Substitutions in a minibinder against a Rhodospirillales phosphatase

The target was a serine/threonine protein phosphatase from Rhodospirillales.

Target sequence: MATAHSEVFGRLEWARRVWCLGAIHADLARLTGVHDALAARLRPGDRLVYLGNMIGHGPAAVDTIDELLAFRRHFLALPGMEPWDIVHLRGAQEEMWTKLAQLQFAPNPREVLAWMIGQGVGATIRSYGIDPDSGFGHCRDGVLAITRWTARLMQAVHDRPGHDEILSGLRRYATTGPAGLLFVNAGLDTGRPLSEQRDTFWWGSGTGFPAEGPAYGDFRLIVRGFDRAGGGPRLGPHRATVDGGCGFGGKLVAACFEPDGTVADWLEI

Starting binder sequence: MKLGKRAKKMMEKGMTEEQVEIAALKYVLLKSGVIKDIDDVSDEEVDELLESNDIDDDSEFFFKIFFLMGE

This is the structural model for those sequences.
């Protein structure tokens, strides 16, 4: 019977505790610091969730992904850990990065590229050794030229061991199950069931996702990794924000929750 | 997200972010061929139509961004 993990969401059933990291935004030094601290704190039965926006804005996207892969190897070497016990969520940065590979299909490719570069994707392109501005000439030259440019980006990712795999394995959300914890990148639309959220996990809804907002369904706590408004980390009765502004001058937050919503540990590096 | 002139004008006219999002999704439905006219669909119908017609993620992304960034 299906004990296999879902490709849409991370299943964290039977977790004793869940560690999660907020948005990293390619800050390799802070990520390394948090990973060093986690190596000393992980216990049997712990799970680990990265809440998306691991890349973007910062200059070290490639090295950040390499560090994520290295720590994944460390985590899986611990006794009793399974591949589904460590989850990487999709955030807006990962979404834009994966959509960039399809730029040739955009109705306005030049404008989309300019927008993505301004949203933090330019640094990711540059980290893979490609001048982000080189894409504008390809956009001018038409669909075939754009396709050659996006193929170059995809090849650069493919040439880095493990990068394709981690990016193809991103989940939209993770949960310990009904009446437990729900982990998302930036928020969700409380007027929709989980199956109908689509891209609201990383783009949010027009009403935002305030820390003092109501419960969502039967979940004890909804944990998000990125607050676009930059309000800093917060704990509310039904929602937690695990985002210290990393990538924008703030710290990287890692928090550990018990399935009942209790905060077991909290790091800001 | 940086919004284009179209979306900024809609908000200057008093539309909420939610109403602008709904308009963008109606544009997705139009460009995907699900509806022939934006006036043929109510705001309440939009999510159901997106789901029941299996609008792929790439189409939704690019048409929505086109609308929101547009002039």
């Amino acid at each position: 019977m299906a004990t296999a993990h879902s490709e849409v969401f991370g299943r964290l059933e039977w977790a004793r505790r869940v560690w999660c990291l907020g948005a990293i935004h390619a800050d390799l030094a802070r990520l390394t610091g948090v990973h060093d601290a986690l190596a000393a704190r992980l216990r049997p039965g712990d799970r680990l969730v990265y809440l998306g926006n691991m890349i973007g804005h910062g200059p070290a996207a490639v090295d950040t992904i390499d560090e994520l892969l290295a720590f994944r190897r460390h985590f899986l070497a611990l006794p009793g850990m399974e591949p589904w016990d460590i989850v990487h969520l999709r955030g807006a940065q990962e979404e834009m990065w994966t959509k960039l590979a399809q730029l040739q299909f955009a109705p306005n490719p030049r404008e989309v590229l300019a927008w993505m570069i301004g949203q933090g994707v330019g640094a990711t392109i540059r980290s893979y050794g490609i001048d982000p501005d080189s894409g504008f000439g390809h956009c001018r030259d038409g669909v075939l030229a754009i396709t050659r440019w996006t193929a170059r980006l995809m090849q650069a990712v493919h040439d880095r061991p493990g990068h394709d795999e981690i990016l193809s394995g991103l989940r939209r959300y993770a949960t310990t199950g009904p009446a437990g914890l729900l982990f998302v990148n930036a928020g969700l639309d409380t007027g929709r069931p989980l199956s109908e959220q689509r891209d609201t996990f990383w783009w949010g809804s027009g009403t935002g996702f305030p820390a003092e907002g109501p419960a969502y369904g039967d979940f004890r706590l909804i944990v998000r990794g990125f607050d676009r408004a930059g309000g800093g980390p917060r704990l509310g009765p039904h929602r937690a924000t695990v985002d210290g502004g990393c990538g924008f001058g703030g710290k990287l937050v890692a928090a550990c929750f018990e399935p009942d919503g209790t905060v077991a540990d909290w790091l800001e590096i | 997200m940086k919004l284009g002139k179209r979306a900024k004008k809609m908000m200057e006219k008093g539309m909420t972010e939610e109403q602008v999002e709904i308009a963008a999704l109606k544009y997705v439905l139009l460009k995907s061929g699900v509806i022939k006219d934006i006036d043929d669909v109510s705001d309440e119908e939009v999510d159901e139509l997106l789901e029941s017609n299996d609008i792929d993620d790439d189409s939704e992304f690019f048409f929505k961004i086109f609308f929101l960034m547009g002039e």

Every structure and binding outcome described here was predicted by computation rather than measured.

The first trial changed isoleucine 65 to alanine and phenylalanine 66 to methionine in the binder's fourth helix. Under these substitutions, predicted affinity fell sharply, and the starting sequence remained the working design. Ile65 had packed against the target's Trp115, and Phe66 against its Pro107 and Asn108. The variant could not be placed reliably on the target. Alanine would cover much less of the tryptophan ring, a plausible cause, although the two changes could not be separated.

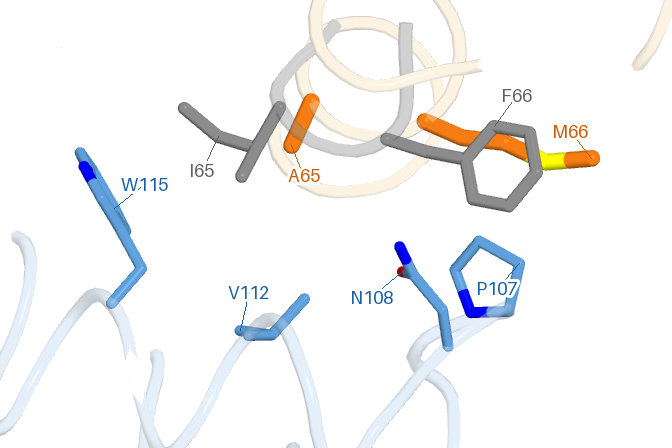
Isoleucine 65 to alanine and phenylalanine 66 to methionine near target Pro107, Asn108 and Trp115, with old side chains gray, new ones orange and target residues blue. These views use one predicted model apiece and draw its polar contacts as dashes; the text follows the consensus of the predictions, so the two can differ.

The second trial set aspartate 47 to glutamate, in the third helix, against the working design, and predicted binding came out a tie. Asp47 had formed a salt bridge with the target's Arg192, whereas the longer glutamate lay against the target's Glu196, a like charge. The contacts did not explain why this apparently poor exchange cost nothing. Aspartate was kept.

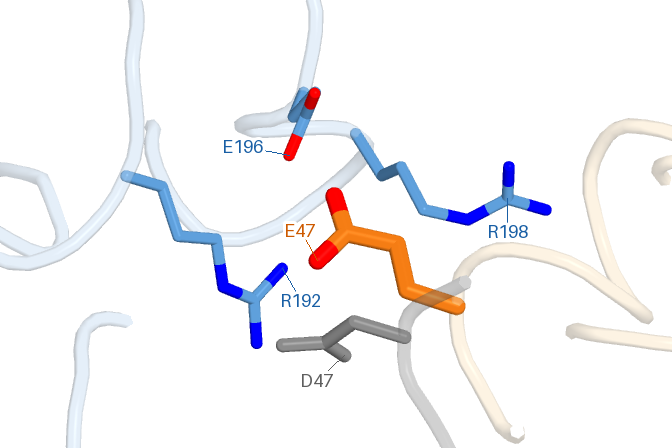
Aspartate 47 to glutamate beside target Arg192, Glu196 and Arg198.

When the third trial introduced phenylalanine 62 to methionine and lysine 64 to arginine, the prediction was looser binding, with no dependable pose. In the fourth helix, Phe62 had rested among the target's Lys99, Gln102, Ala106 and Val112, while Lys64 paired with its Asp199. Arginine preserves the charge, so I would suspect the loss of the rigid aromatic ring first. Neither substitution was retained.

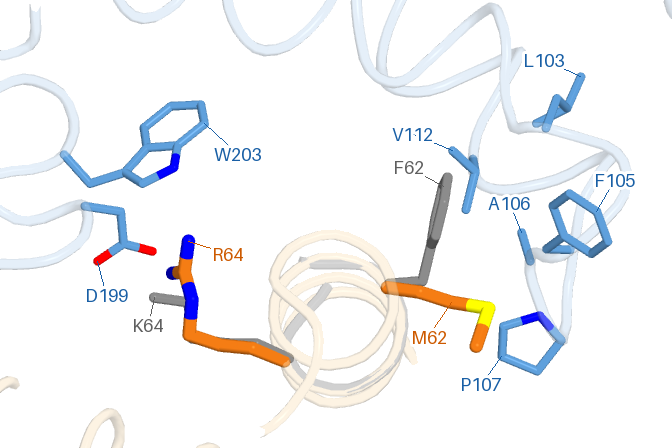
Phenylalanine 62 to methionine and lysine 64 to arginine, overlaid on the earlier pose near target Ala106, Val112 and Asp199.

The fourth trial combined lysine 2 to isoleucine, glutamate 21 to arginine and leucine 50 to phenylalanine. In terms of predicted binding, this was a step backward, and the set was dropped. Lys2, in the N-terminal loop, had only grazed the target's Trp115 and Gln119. Glu21, in the second helix, had sat near the target's like-charged Asp199, and Leu50, in the third, against its Arg198. With no trustworthy pose for the variant, the contacts offered no explanation.

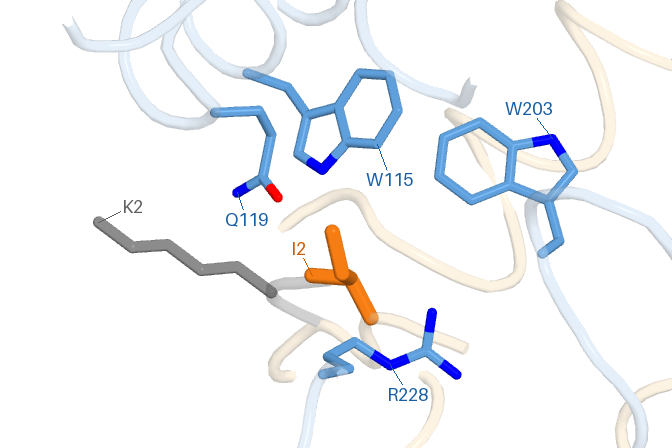
Lysine 2 to isoleucine, overlaid on the earlier pose near target Trp115, Gln119 and Trp203.

As for the fifth trial, glutamate 60 to aspartate with isoleucine 65 to tyrosine, the binder was predicted to bind far worse, so the working design stood. Glu60, in the fourth helix, had formed a salt bridge with the target's Arg198. No clear pose emerged, but aspartate might fall short of that arginine, and tyrosine might be too bulky for the space Ile65 filled beside the target's Trp115.

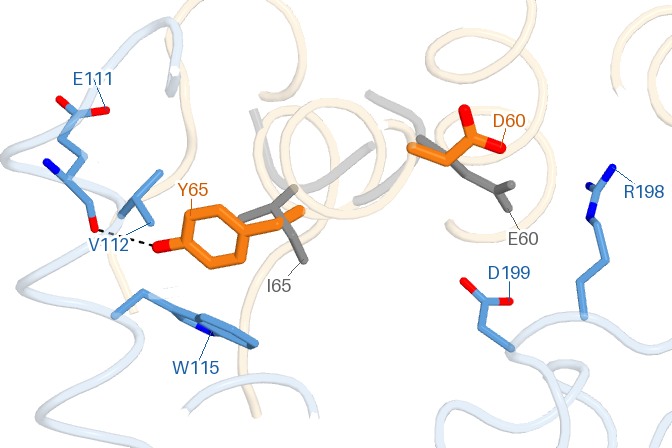
Glutamate 60 to aspartate and isoleucine 65 to tyrosine near target Trp115, Arg198 and Asp199.

The sixth trial changed glutamate 21 to arginine, phenylalanine 66 to alanine and methionine 69 to leucine. Under these substitutions, predicted affinity went up, and the variant became the working design. Met69, in the fourth helix, had touched the target's Trp115, and leucine extended that packing to Glu111 and Val112. Ala66 still met the target's Pro107 but gave up Asn108, so a ring was evidently dispensable there. Position 21 traded a like-charge neighbor on the target, Asp199, for another, Arg192. Elsewhere, the binder's Glu18 gained packing and a hydrogen bond to the backbone of target Gly206, while its Asp57 came near the target's acidic Glu95. The broader leucine packing is an attractive explanation, but no substitution was tested alone.

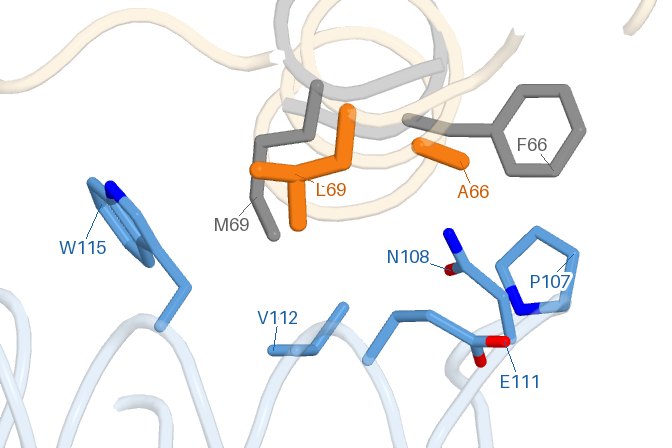
Phenylalanine 66 to alanine and methionine 69 to leucine against target Pro107, Glu111, Val112 and Trp115.

The seventh trial compared glutamate 17 to serine, arginine 21 back to glutamate and phenylalanine 62 to valine with the working design, and the predicted advantage lay heavily with the working design. Glu17, in the second helix, had packed against the target's Gly206, Arg21 had been near its Arg192, and Phe62 had spread across a patch running from its Lys99 to Val112. The discarded variant had no credible pose. Valine could hardly cover that patch, which fitted the earlier result with methionine, though the other changes may have contributed.

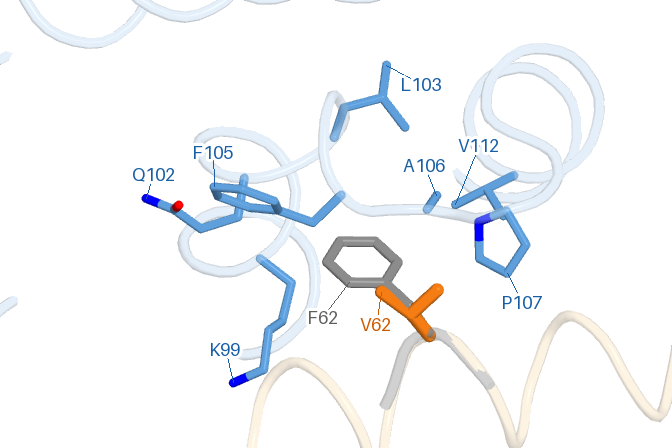
Phenylalanine 62 to valine, overlaid on the earlier pose among target Lys99, Gln102, Ala106 and Val112.

When the eighth trial introduced aspartate 47 to glutamate into this newer background, predicted binding held steady. This time glutamate preserved the salt bridge with the target's Arg192, although it no longer packed against that residue, and the binder's Glu18 lost its hydrogen bond to target Gly206. Either acid seemed acceptable at position 47, and aspartate stayed.

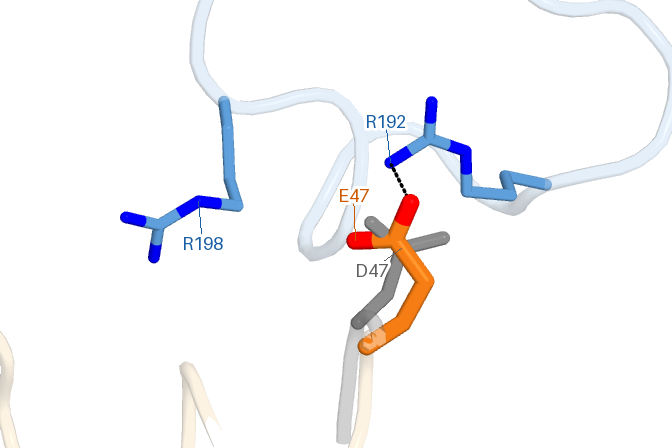
Aspartate 47 to glutamate beside target Arg192 and Arg198.

The ninth trial changed only lysine 2 to isoleucine. In terms of predicted binding, it was an improvement over the working design and was carried forward. Lys2 had made backbone hydrogen bonds with the target's Trp115 and Gln119, whereas isoleucine packed against Trp115 and Trp203. A branched hydrocarbon probably suited those aromatic faces better than a flexible, charged chain. The binder's Met1 lost its packing on Trp203, and its Glu18 lost both the hydrogen bond to target Gly206 and an unfavorable approach to target Asp189. Its Glu51 also came to rest on target Glu196.

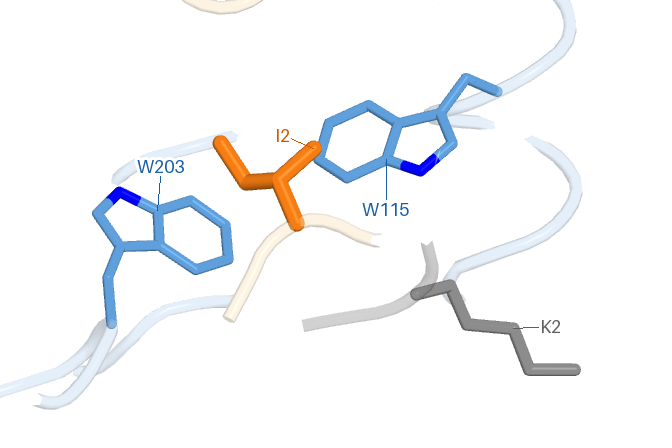
Lysine 2 to isoleucine beside target Trp115 and Trp203, with the old binder overlaid on the new pose.

As for the tenth trial, glutamate 18 to leucine with leucine 50 to phenylalanine, the binder was predicted to bind better, and both entered the working design. Leu18, in the second helix, kept the packing on the target's Gly206 and added a hydrogen bond between the two backbones. That bond needs no particular side chain, so leucine may simply have let the helix settle against the loop. Phe50 packed on the target's Arg198 as leucine had, and an aromatic ring can interact favorably with arginine's flat, charged head. The gain came despite new like-charge approaches, binder Asp47 to target Asp189 and binder Glu51 to target Glu196, and could not be assigned to either change. The working design now held all three substitutions from the fourth trial, suggesting that their effects depended on the surrounding sequence.

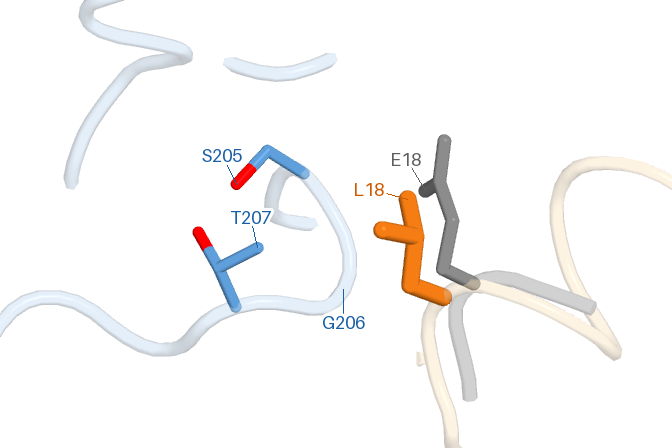
Glutamate 18 to leucine beside target Ser205, Gly206 and Thr207.

The eleventh trial changed phenylalanine 61 to methionine, in the fourth helix. Under this substitution alone, predicted affinity dropped steeply, and it was rejected. Phe61 had packed among the target's Lys99, Met116 and Trp203, and without it no convincing pose was found. Methionine is also hydrophobic, so the site seemed to need the size and flat shape of the ring.

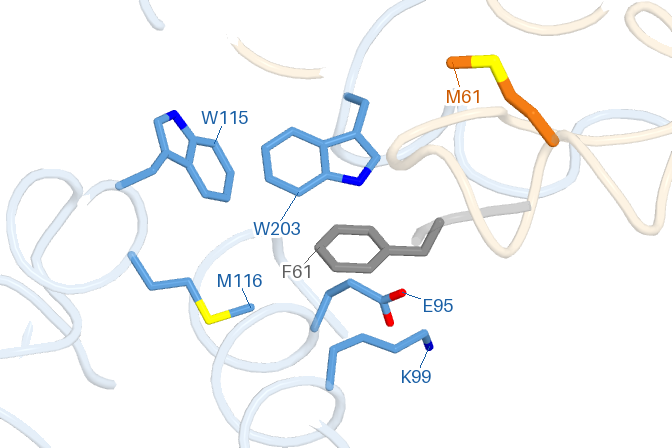
Phenylalanine 61 to methionine, overlaid on the earlier pose among target Lys99, Met116 and Trp203.

The twelfth trial matched phenylalanine 50 to leucine and phenylalanine 61 to leucine against the working design, which kept its place with a large predicted advantage. The rings that had met the target's Arg198 and the site around its Trp203 were both gone, and the pose became uncertain. Because earlier designs had tolerated Leu50, position 61 was the likelier cause.

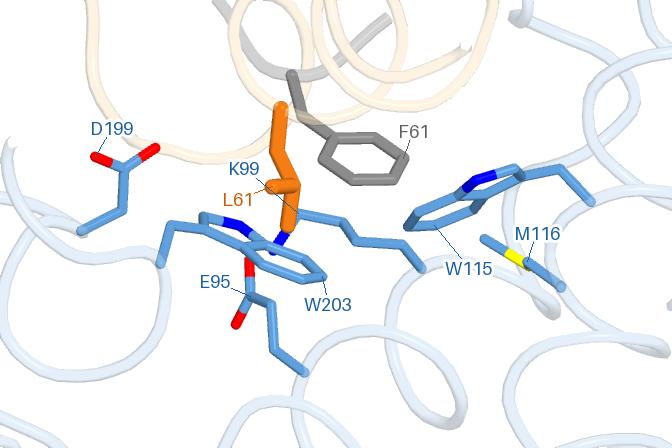
Phenylalanine 61 to leucine among target Lys99, Met116 and Trp203.

When the thirteenth trial introduced phenylalanine 61 to aspartate, the prediction was much looser binding, again without a reliable pose. An acid might conceivably have paired with the target's Lys99, but it would also put a short, charged group beside its Met116 and Trp203. As with methionine and leucine, the missing ring was the simplest explanation, and Phe61 was kept.

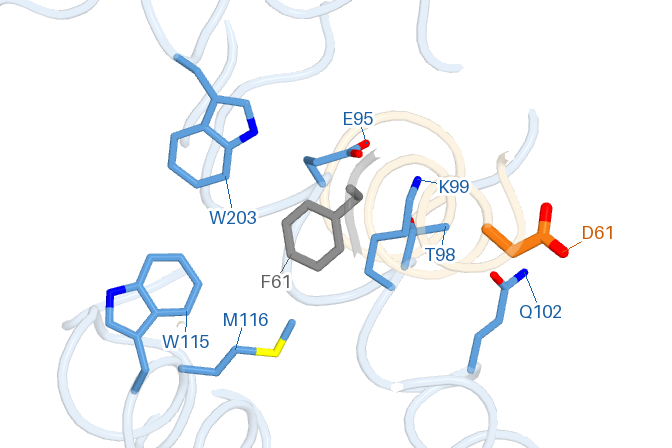
Phenylalanine 61 to aspartate, overlaid on the earlier pose near target Lys99, Met116 and Trp203.

The fourteenth trial combined methionine 1 to aspartate, phenylalanine 50 to glutamate and glutamate 60 to tryptophan. In terms of predicted binding, it was a long step backward and was not adopted. Met1 had shared a backbone hydrogen bond with the target's Trp203, while aspartate merely brushed its Arg228. Glu50 still packed on the target's Arg198 and added salt bridges to it and Arg192. Trp60 gave up the salt bridge to Arg198, instead packing on that residue and the target's Asp199 and hydrogen bonding to the latter. Meanwhile the binder's Leu18 lost its hold on target Gly206. The new contacts looked appealing, but apparently did not make up for those lost.

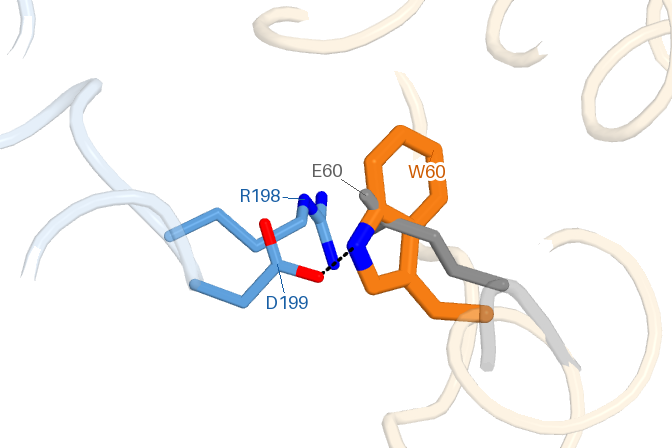
Glutamate 60 to tryptophan beside target Arg198 and Asp199.

As for the fifteenth trial, aspartate 57 to serine with isoleucine 65 to glutamate, the binder was predicted to bind far worse, and neither was kept. In the fourth helix, Asp57 had formed a salt bridge with the target's Arg172, and Ile65 had packed against its Val112 and Trp115. The pose could not be established, but serine would remove a charge pair and glutamate would put a charge on a hydrophobic surface. Either could have been responsible.

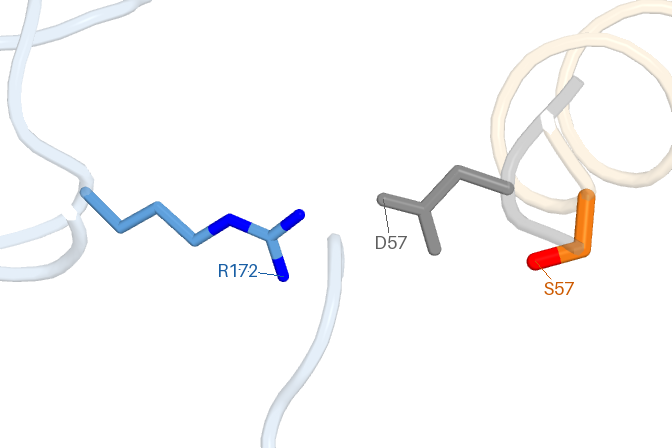
Aspartate 57 to serine beside target Arg172.

The best design overall was the one from the tenth trial, which had a confidently modelled interface and was predicted to bind far better than the start. It carried the new residues Ile2, Leu18, Arg21, Phe50, Ala66 and Leu69.

Final binder sequence: MILGKRAKKMMEKGMTELQVRIAALKYVLLKSGVIKDIDDVSDEEVDELFESNDIDDDSEFFFKIAFLLGE

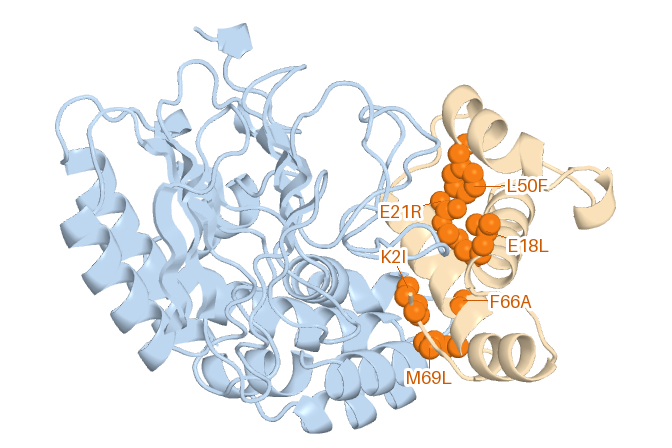
The whole final complex, with the target pale blue, the binder pale orange and side chains that differ from the start as orange spheres.

The predictions favored a binder anchored by hydrophobic side chains on its fourth helix. The clearest requirement was phenylalanine at position 61, against the target's Lys99, Met116 and Trp203. Phe62, beside the target's Gln102 and Ala106, and Ile65, on its Val112 and Trp115, also appeared important, although they were only ever replaced alongside other residues. Branched aliphatic side chains suited the target's exposed tryptophans, with isoleucine at position 2 supported on its own and leucine at 69 as part of a group. The favored combination also included a small residue at 66, leucine at 18 by the target's Gly206, phenylalanine at 50 on its Arg198, and arginine at 21, whose benefit the contacts left unexplained.

Around that core, the favored design matched the target's charges, pairing binder Asp57 with Arg172, Asp58 with Lys99, Glu60 with Arg198 and Lys64 with Asp199, while either acid served at 47 near Arg192. The predictions argued against replacing the rings at 61 and 62, against a tiny, bulky or charged residue at 65, and against gaining salt bridges at the expense of the backbone contacts with the target's Trp203 and Gly206.